# Nanobody replacements against putative phosphoserine phosphatase 2 from Acidobacteriota

Target sequence: MTPLFLLRHGPTSASASGAPLGRLDLSVNADGQAAWPSVKAYLQQLGIQRVLTSELQRARVHALDLGLPCLVLKDLGEQAFGEWEGLPWDQVPGAETYFQNPVLGTPPGGESFARCASRALLAVQGALDGEQSTLVLAHGGPLRAILAHFLGLGLERALDLAWQPFGLTKLEVFGPNRAVLRYHNLPLA

Starting nanobody (numbered sequentially along the chain): DVQLVESGGGLVQAGGSLGLSCAASGTISDYNIMGWYRQAPGKQREMVATSETGGSTAYADSAKGRFTISRDNAKNTVYLQMNSLKPEDTAVYYCNYDSFDRNLKISAYWGQGTQVTVSS

Structure prediction before any mutation:
């Protein structure tokens, strides 16, 4: 079985409000930058051989700082929320309706979680070789989709997975859609 | 179980146009995502355009304004109209079909790929 680690990027200025960021290219905030040396030291003990990340700086900057072979994959970017990006949920028109069907609902100018999951799974499946211990440092949407895929969960249950900034999940992969979950959402900071 | 039949690839001069078609058959889910991905030699496979059953579309930046995805839900067929083609559009183009079961679990299906070559 091959280790697969899933790490959510550190906190941003929007983390307290929970505002949907999507494609907004915010960086990790000061608390997250201060925590990163400790998070990095922990990751360096895991025998990770390579890293997959998104193009968004809140994931990419720390992924590159690990100093391992790294693929930057556009399709690991967070679900696009389009016109809702940066707005607190209480200011989003139609938020109540969206949360009645959050898998298939599509923010104006954005994408559904279903579409986000589809592209994230393609990117990961195309990059995994079944041999190298891999870290995916990315975002809550893509990471939930990846975890659900390996556990045989549907996307509604994927959205039930709590995942904090710098939360680490470990899988041991033994098939293209099969893995043992060793732990989920281990707080590294 | 889903089978995909792709057509429409070929050789075209720069500035030209091609249309791709992909028909899905078999066990068709009520909600699905069909789309086109491409892979040039030595590069990773990348999204070109996708279309959801409900009509939402997405495009890669490189395709926006030049390519148009459309679908016929009655025929379970997706089309990609590619205009103003450039040599950098040369790749194998793959049809993708993601089925979603009643729990919205994804199963992915891929076509065999069709070569698109854009000569200067």
């Amino acid at each position: 079985m091959t280790p697969l680690f899933l790490l959510r990027h550190g906190p941003t200025s929007a983390s307290a409000s929970g505002a949907p960021l999507g494609r907004l290219d915010l960086s990790v905030n000061a608390d997250g930058q201060a925590a990163w040396p400790s998070v990095k030291a922990y990751l360096q003990q895991l025998g990770i051989q390579r890293v997959l990340t998104s193009e968004l700086q809140r994931a990419r900057v720390h992924a590159l700082d690990l100093g391992l072979p790294c693929l930057v994959l556009k399709d690991l970017g967070e679900q696009a929320f389009g016109e809702w990006e940066g707005l607190p949920w209480d200011q989003v028109p139609g938020a109540e309706t969206y949360f009645q069907n959050p898998v298939l609902g599509t923010p104006p100018g954005g994408e559904s979680f279903a579409r986000c999951a589809s592209r994230a799974l393609l990117a990961v499946q195309g990059a995994l070789d079944g041999e190298q211990s891999t870290l995916v440092l990315a975002h809550g949407g893509p990471l939930r989709a990846i975890l659900a895929h390996f556990l045989g969960l549907g996307l509604e249950r994927a959205l039930d997975l709590a995942w904090q900034p710098f939360g680490l999940t470990k899988l041991e992969v033994f098939g293209p859609n099969r893995a043992v979950l060793r732990y989920h959402n281990l707080p590294l900071a | 179980d889903v089978q995909l039949v792709e057509s429409g690839g070929g050789l075209v001069q720069a500035g030209g146009s091609l249309g791709l078609s992909c028909a899905a058959s078999g066990t068709i889910s009520d909600y699905n995502i069909m789309g086109w991905y491409r892979q040039a030699p030595g590069k990773q496979r990348e999204m070109v355009a996708t279309s959801e059953t409900g009509g939402s579309t997405a495009y890669a930046d490189s395709a926006k304004g030049r390519f148009t995805i459309s679908r016929d839900n009655a025929k379970n067929t997706v089309y990609l109209q590619m205009n103003s083609l450039k040599p950098e559009d040369t790749a194998v183009y793959y049809c993708n079909y993601d089925s979603f079961d009643r729990n919205l679990k994804i199963s992915a299906y891929w076509g065999q790929g069709t070569q698109v070559t854009v000569s200067s």

All structures and binding changes described here came from computational prediction rather than measurement.

## Trial 1: E52L

Replacing E52 in the nanobody's CDR2 with leucine reduced predicted binding sharply, so the starting design remained the parent sequence. The glutamate had formed a hydrogen bond with target S112. Leucine has no polar side-chain atoms to offer a serine hydroxyl, and the variant could not be placed on the target with confidence. Losing that bond was the likely cause.

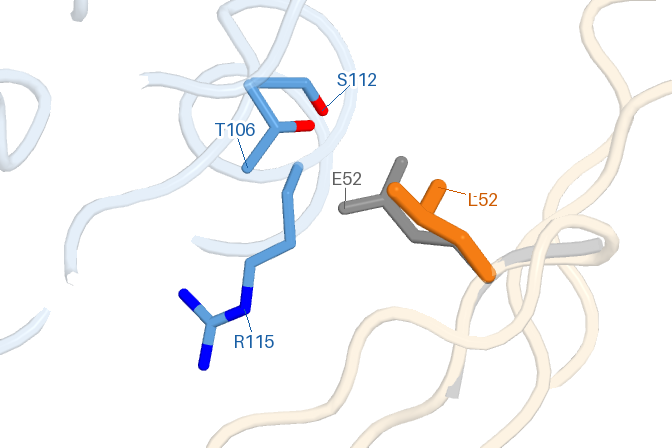
E52L laid onto the earlier design's pose, with the old side chain in gray, the new one in orange and target T106, S112 and R115 in blue. Here and below, any dashes link polar atoms that lie close in one sampled model; the text counts only contacts that most of the models share.

## Trial 2: G54N

With G54N, also in CDR2, computed binding went up, and the variant became the parent sequence. The glycine had made no consistent contact with the target, while the asparagine only brushed target L104 and T106. A small polar side chain can sit comfortably at the wet edge of an interface, but such light contact did not fully explain the gain.

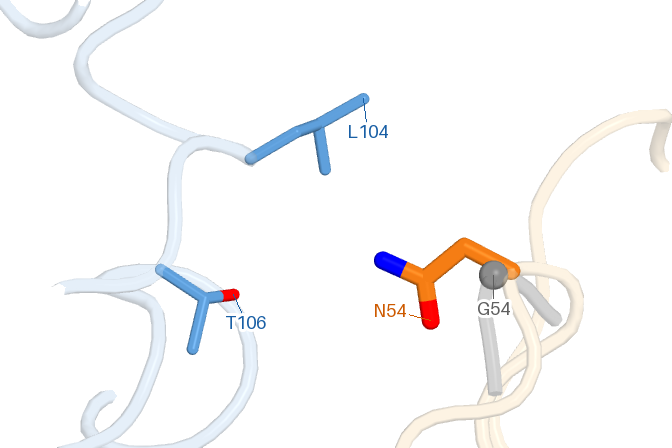
G54N shown with target L104 and T106.

## Trial 3: Y31N

The CDR1 replacement Y31N ranked far lower than the parent sequence and was dropped. The tyrosine had rested against target L104 and A114, two nonpolar side chains that suit the flat face of an aromatic ring. With asparagine, the model found no reliable binding arrangement. The shorter, more polar residue probably could not cover the same patch.

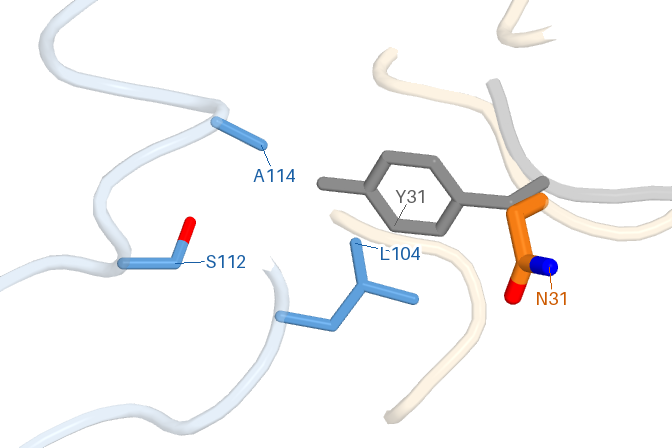
Y31N shown with target L104, S112 and A114.

## Trial 4: I106N

Predicted binding fell steeply when I106 in CDR3 became asparagine, and the isoleucine was retained. It had nestled among target A117, L121 and L155, an entirely hydrophobic group of side chains. The variant's position on the target was uncertain. An amide placed there would presumably give up its hydrogen bonds to water and find few new partners in return.

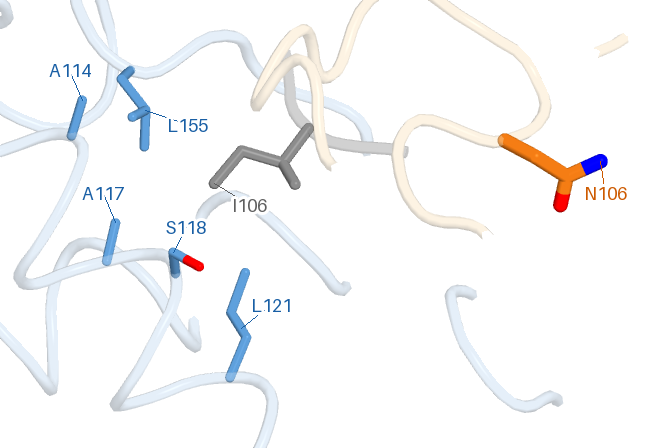
I106N laid onto the earlier design's pose, with target A114, A117, S118, L121 and L155.

## Trial 5: I33W

I33W in CDR1 sent computed binding far down and was not kept. The isoleucine had lain against target R115, whose long side chain offers some nonpolar surface despite its charged tip. Tryptophan often stacks well on arginine, but here no dependable complex emerged. The double ring may have been too bulky for the space, although this single replacement could not establish a size limit.

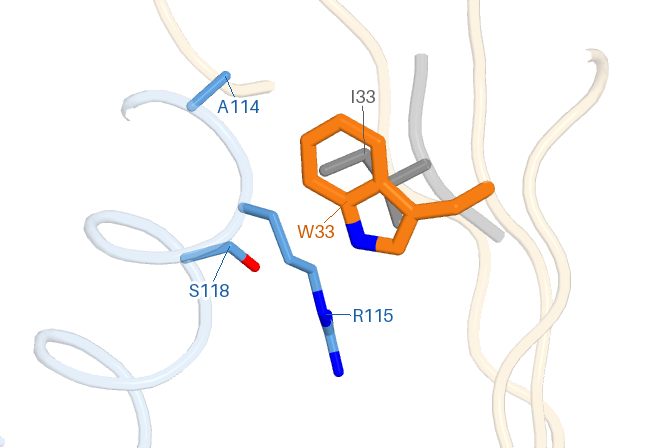
I33W shown with target A114, R115 and S118.

## Trial 6: I106D

Aspartate at binder position 106 greatly reduced predicted binding, leaving the parent sequence as it was. In place of isoleucine's contacts with target A117, L121 and L155, there was again no trustworthy docking. Burying a charge among hydrocarbon side chains is generally even costlier than burying an amide. Together, the asparagine and aspartate results suggested that this spot needed a hydrophobic residue.

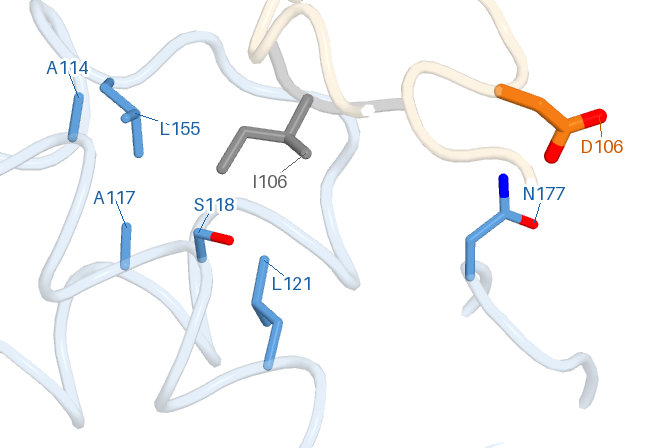
I106D laid onto the earlier design's pose, with target residues including A117, L121 and L155.

## Trial 7: L104G

Changing the nanobody's own L104, in CDR3, to glycine gave a variant that ranked much lower and was discarded. The leucine had touched target V103 and formed a backbone-to-backbone hydrogen bond with target L155. Glycine kept the hydrogen bond but lost the V103 contact, and neighboring binder K105 came away from target G152.

The backbone bond alone was evidently not enough. Removing the side chain took away nonpolar contact, and glycine's flexibility may also have loosened the loop.

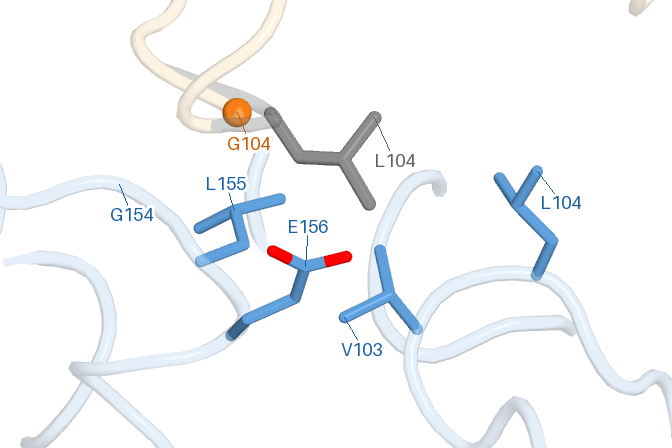
L104G shown with target V103, L104, G154, L155 and E156.

## Trial 8: L104I

Computed binding went down heavily with L104I, so leucine stayed in the parent sequence. The model could not settle on a convincing complex, leaving no evidence that the contact with target V103 or the backbone bond to target L155 survived.

Isoleucine matches leucine in size and is similarly hydrophobic, but it branches at the beta carbon, right beside the backbone. That shape may have been awkward where the two main chains had to approach closely.

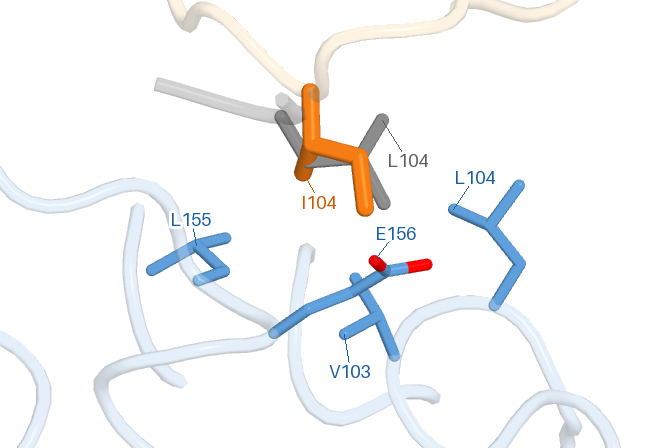
L104I shown with target V103, L104, L155 and E156.

## Trial 9: L104Y

Tyrosine at binder position 104 improved predicted binding, and L104Y joined G54N in the parent sequence. It preserved the backbone hydrogen bond to target L155. Where leucine had packed against only V103, tyrosine spread across target V103, L104, L155 and E156.

That broader coverage was the likely source of the gain. Like leucine, tyrosine is unbranched at the beta carbon, and its ring offers a larger surface to this mostly nonpolar patch.

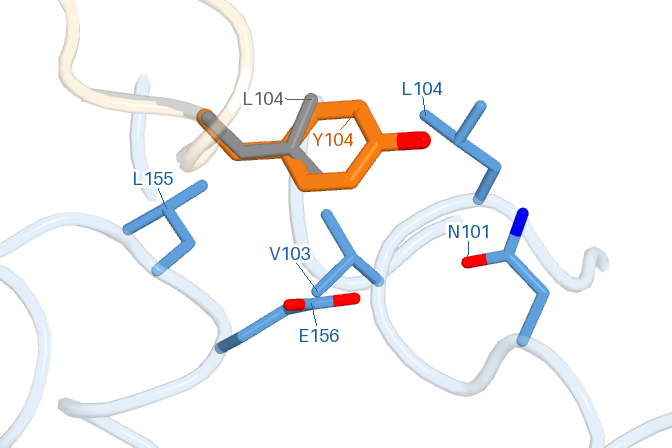
L104Y shown with target N101, V103, L104, L155 and E156.

## Trial 10: N96L

N96L, at the base of CDR3, ranked higher than the parent sequence and was carried forward. The asparagine had only grazed target L122, whereas the leucine packed against it. Binder framework residues Y37 and W110 also leaned on L122 in both the starting and final models. Swapping a polar amide for a hydrocarbon of similar size probably filled out a hydrophobic cluster around this helix residue.

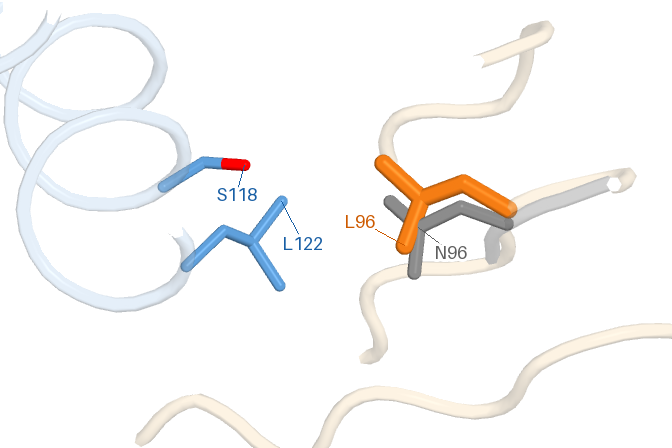
N96L shown with target S118 and L122.

## Trial 11: S56T

Predicted binding was essentially unchanged by S56T in CDR2, and the serine was kept. It had made only glancing contact with target T106, and the threonine had no stable contact at all. With so little interaction to lose, exchanging one small hydroxyl side chain for another apparently mattered little.

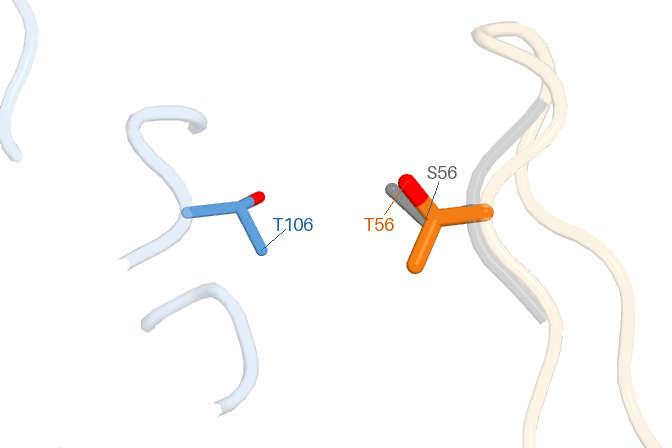
S56T shown with target T106.

## Trial 12: Y104N

When binder Y104 was replaced with asparagine, computed binding went down, and the parent sequence kept its tyrosine. The asparagine still touched target V103, L155 and E156, held the backbone bond to L155 and even added a hydrogen bond to E156. However, it lost contact with target L104, and elsewhere binder T50 in CDR2 lost its hydrogen bond to target R115.

The new bond apparently did not make up for those losses. A hydrogen bond near solvent competes with water, so it can be worth less than the surface an aromatic ring covers.

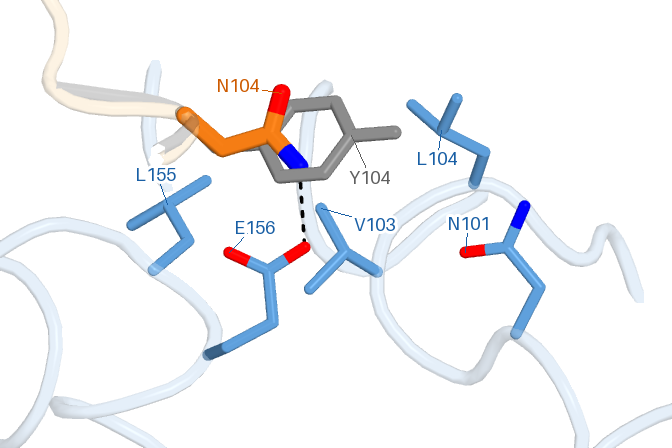
Y104N shown with target N101, V103, L104, L155 and E156.

## Trial 13: K105Q

The CDR3 replacement K105Q ranked about level with the parent sequence and was not adopted. The lysine had lain against target G152. Glutamine kept that contact, hydrogen-bonded to the G152 backbone and also reached target L153, but binder I106 lost touch with target L155. The gains and the loss may have canceled out. Either way, the positive charge seemed dispensable.

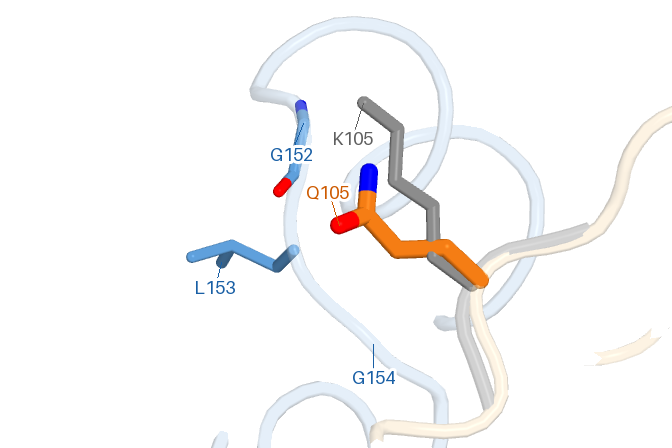
K105Q shown with target G152, L153 and G154.

## Trial 14: D98G

D98G in CDR3 caused a large drop in predicted binding, so the aspartate stayed. Its hydrogen bond to target S118 disappeared, and the glycine made no lasting contact in its place. A carboxylate is a good acceptor for a serine hydroxyl, so the lost bond was a plausible cause, though added loop flexibility could also have contributed.

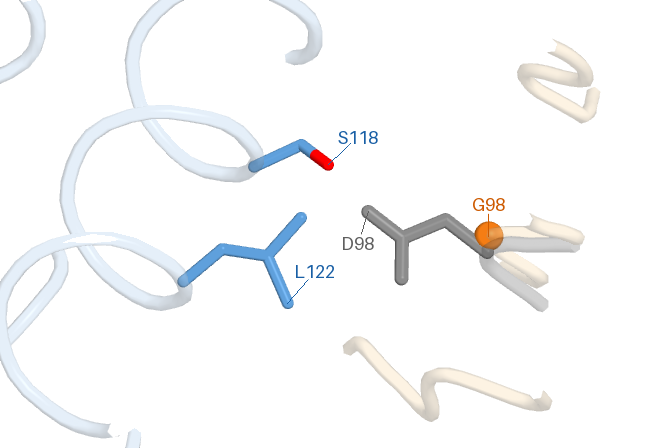
D98G shown with target S118 and L122.

## Trial 15: S56Y

With tyrosine at binder position 56, computed binding held about steady, and the parent sequence did not change. The ring packed against target T106, which the serine had scarcely reached, yet the extra contact brought no clear benefit. Along with S56T, this suggested a peripheral position that accepted both small and large side chains.

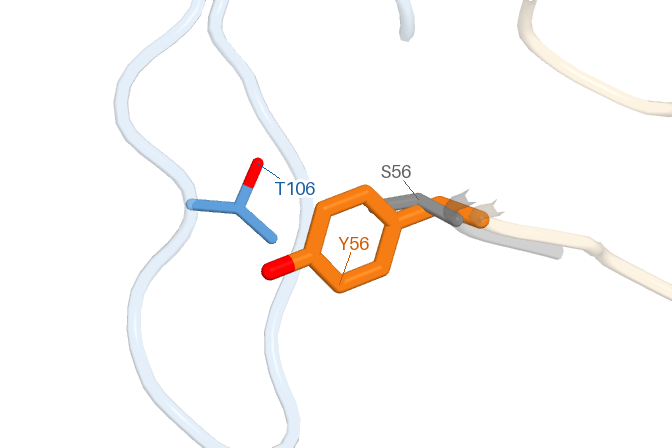
S56Y shown with target T106.

## Trial 16: N103K

N103K in CDR3 left predicted binding about the same and was not carried forward. Asparagine and lysine both made the same backbone-to-backbone hydrogen bond with target L155. Because that bond uses only main-chain atoms, it could presumably tolerate the change in side-chain length and charge.

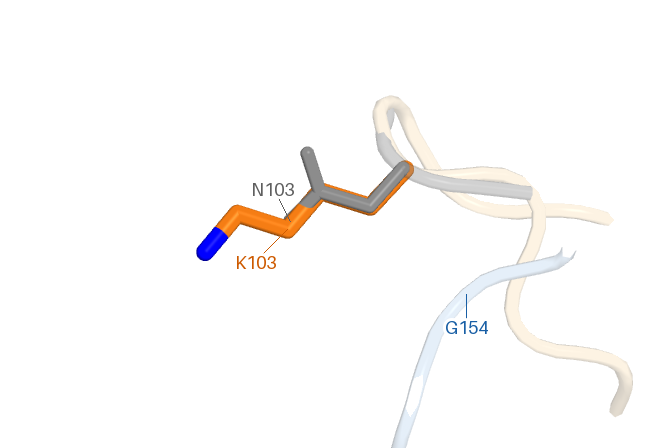
N103K shown with target G154.

## The final design

The best design combined G54N, L104Y and N96L. It ranked far higher than the starting nanobody, and its interface was predicted with confidence.

Final sequence: DVQLVESGGGLVQAGGSLGLSCAASGTISDYNIMGWYRQAPGKQREMVATSETNGSTAYADSAKGRFTISRDNAKNTVYLQMNSLKPEDTAVYYCLYDSFDRNYKISAYWGQGTQVTVSS

Its model also showed two contacts absent at the start: binder A58 against target R115, and a salt bridge from binder D61 to target K74. Neither binder residue was replaced, so their contributions went untested.

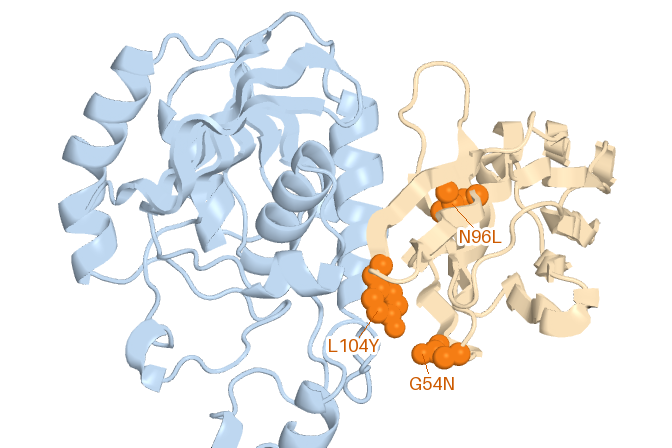
The whole final complex, with the target in pale blue, the binder in pale orange and the side chains that differ from the start as orange spheres.

## What this target wants from a binder

The predictions favored hydrophobic coverage of the target's A114–L122 helix and the loops beside it. On the binder, that meant I106 against target A117, L121 and L155, leucine at 96 against target L122, and tyrosines at 31 and 104 over the patch around target L104. Binder F100, Y37 and W110 added nonpolar contacts but were never varied.

They also favored keeping hydrogen-bond acceptors at binder E52 and D98, facing target S112 and S118, and the compact I33 against target R115. The backbone bonds from binder positions 103 and 104 to target L155 persisted in the final design. Asparagine was preferred over glycine at binder position 54, while 56, 103 and 105 tolerated the replacements tried.

By these predictions, the things to avoid were asparagine or aspartate at binder position 106, asparagine at 31, tryptophan at 33, and removing the carboxylate at 52 or 98. At 104, glycine, asparagine and even the seemingly conservative isoleucine ranked lower than the residue they replaced, so the shape of the side chain appeared to matter along with its hydrophobicity.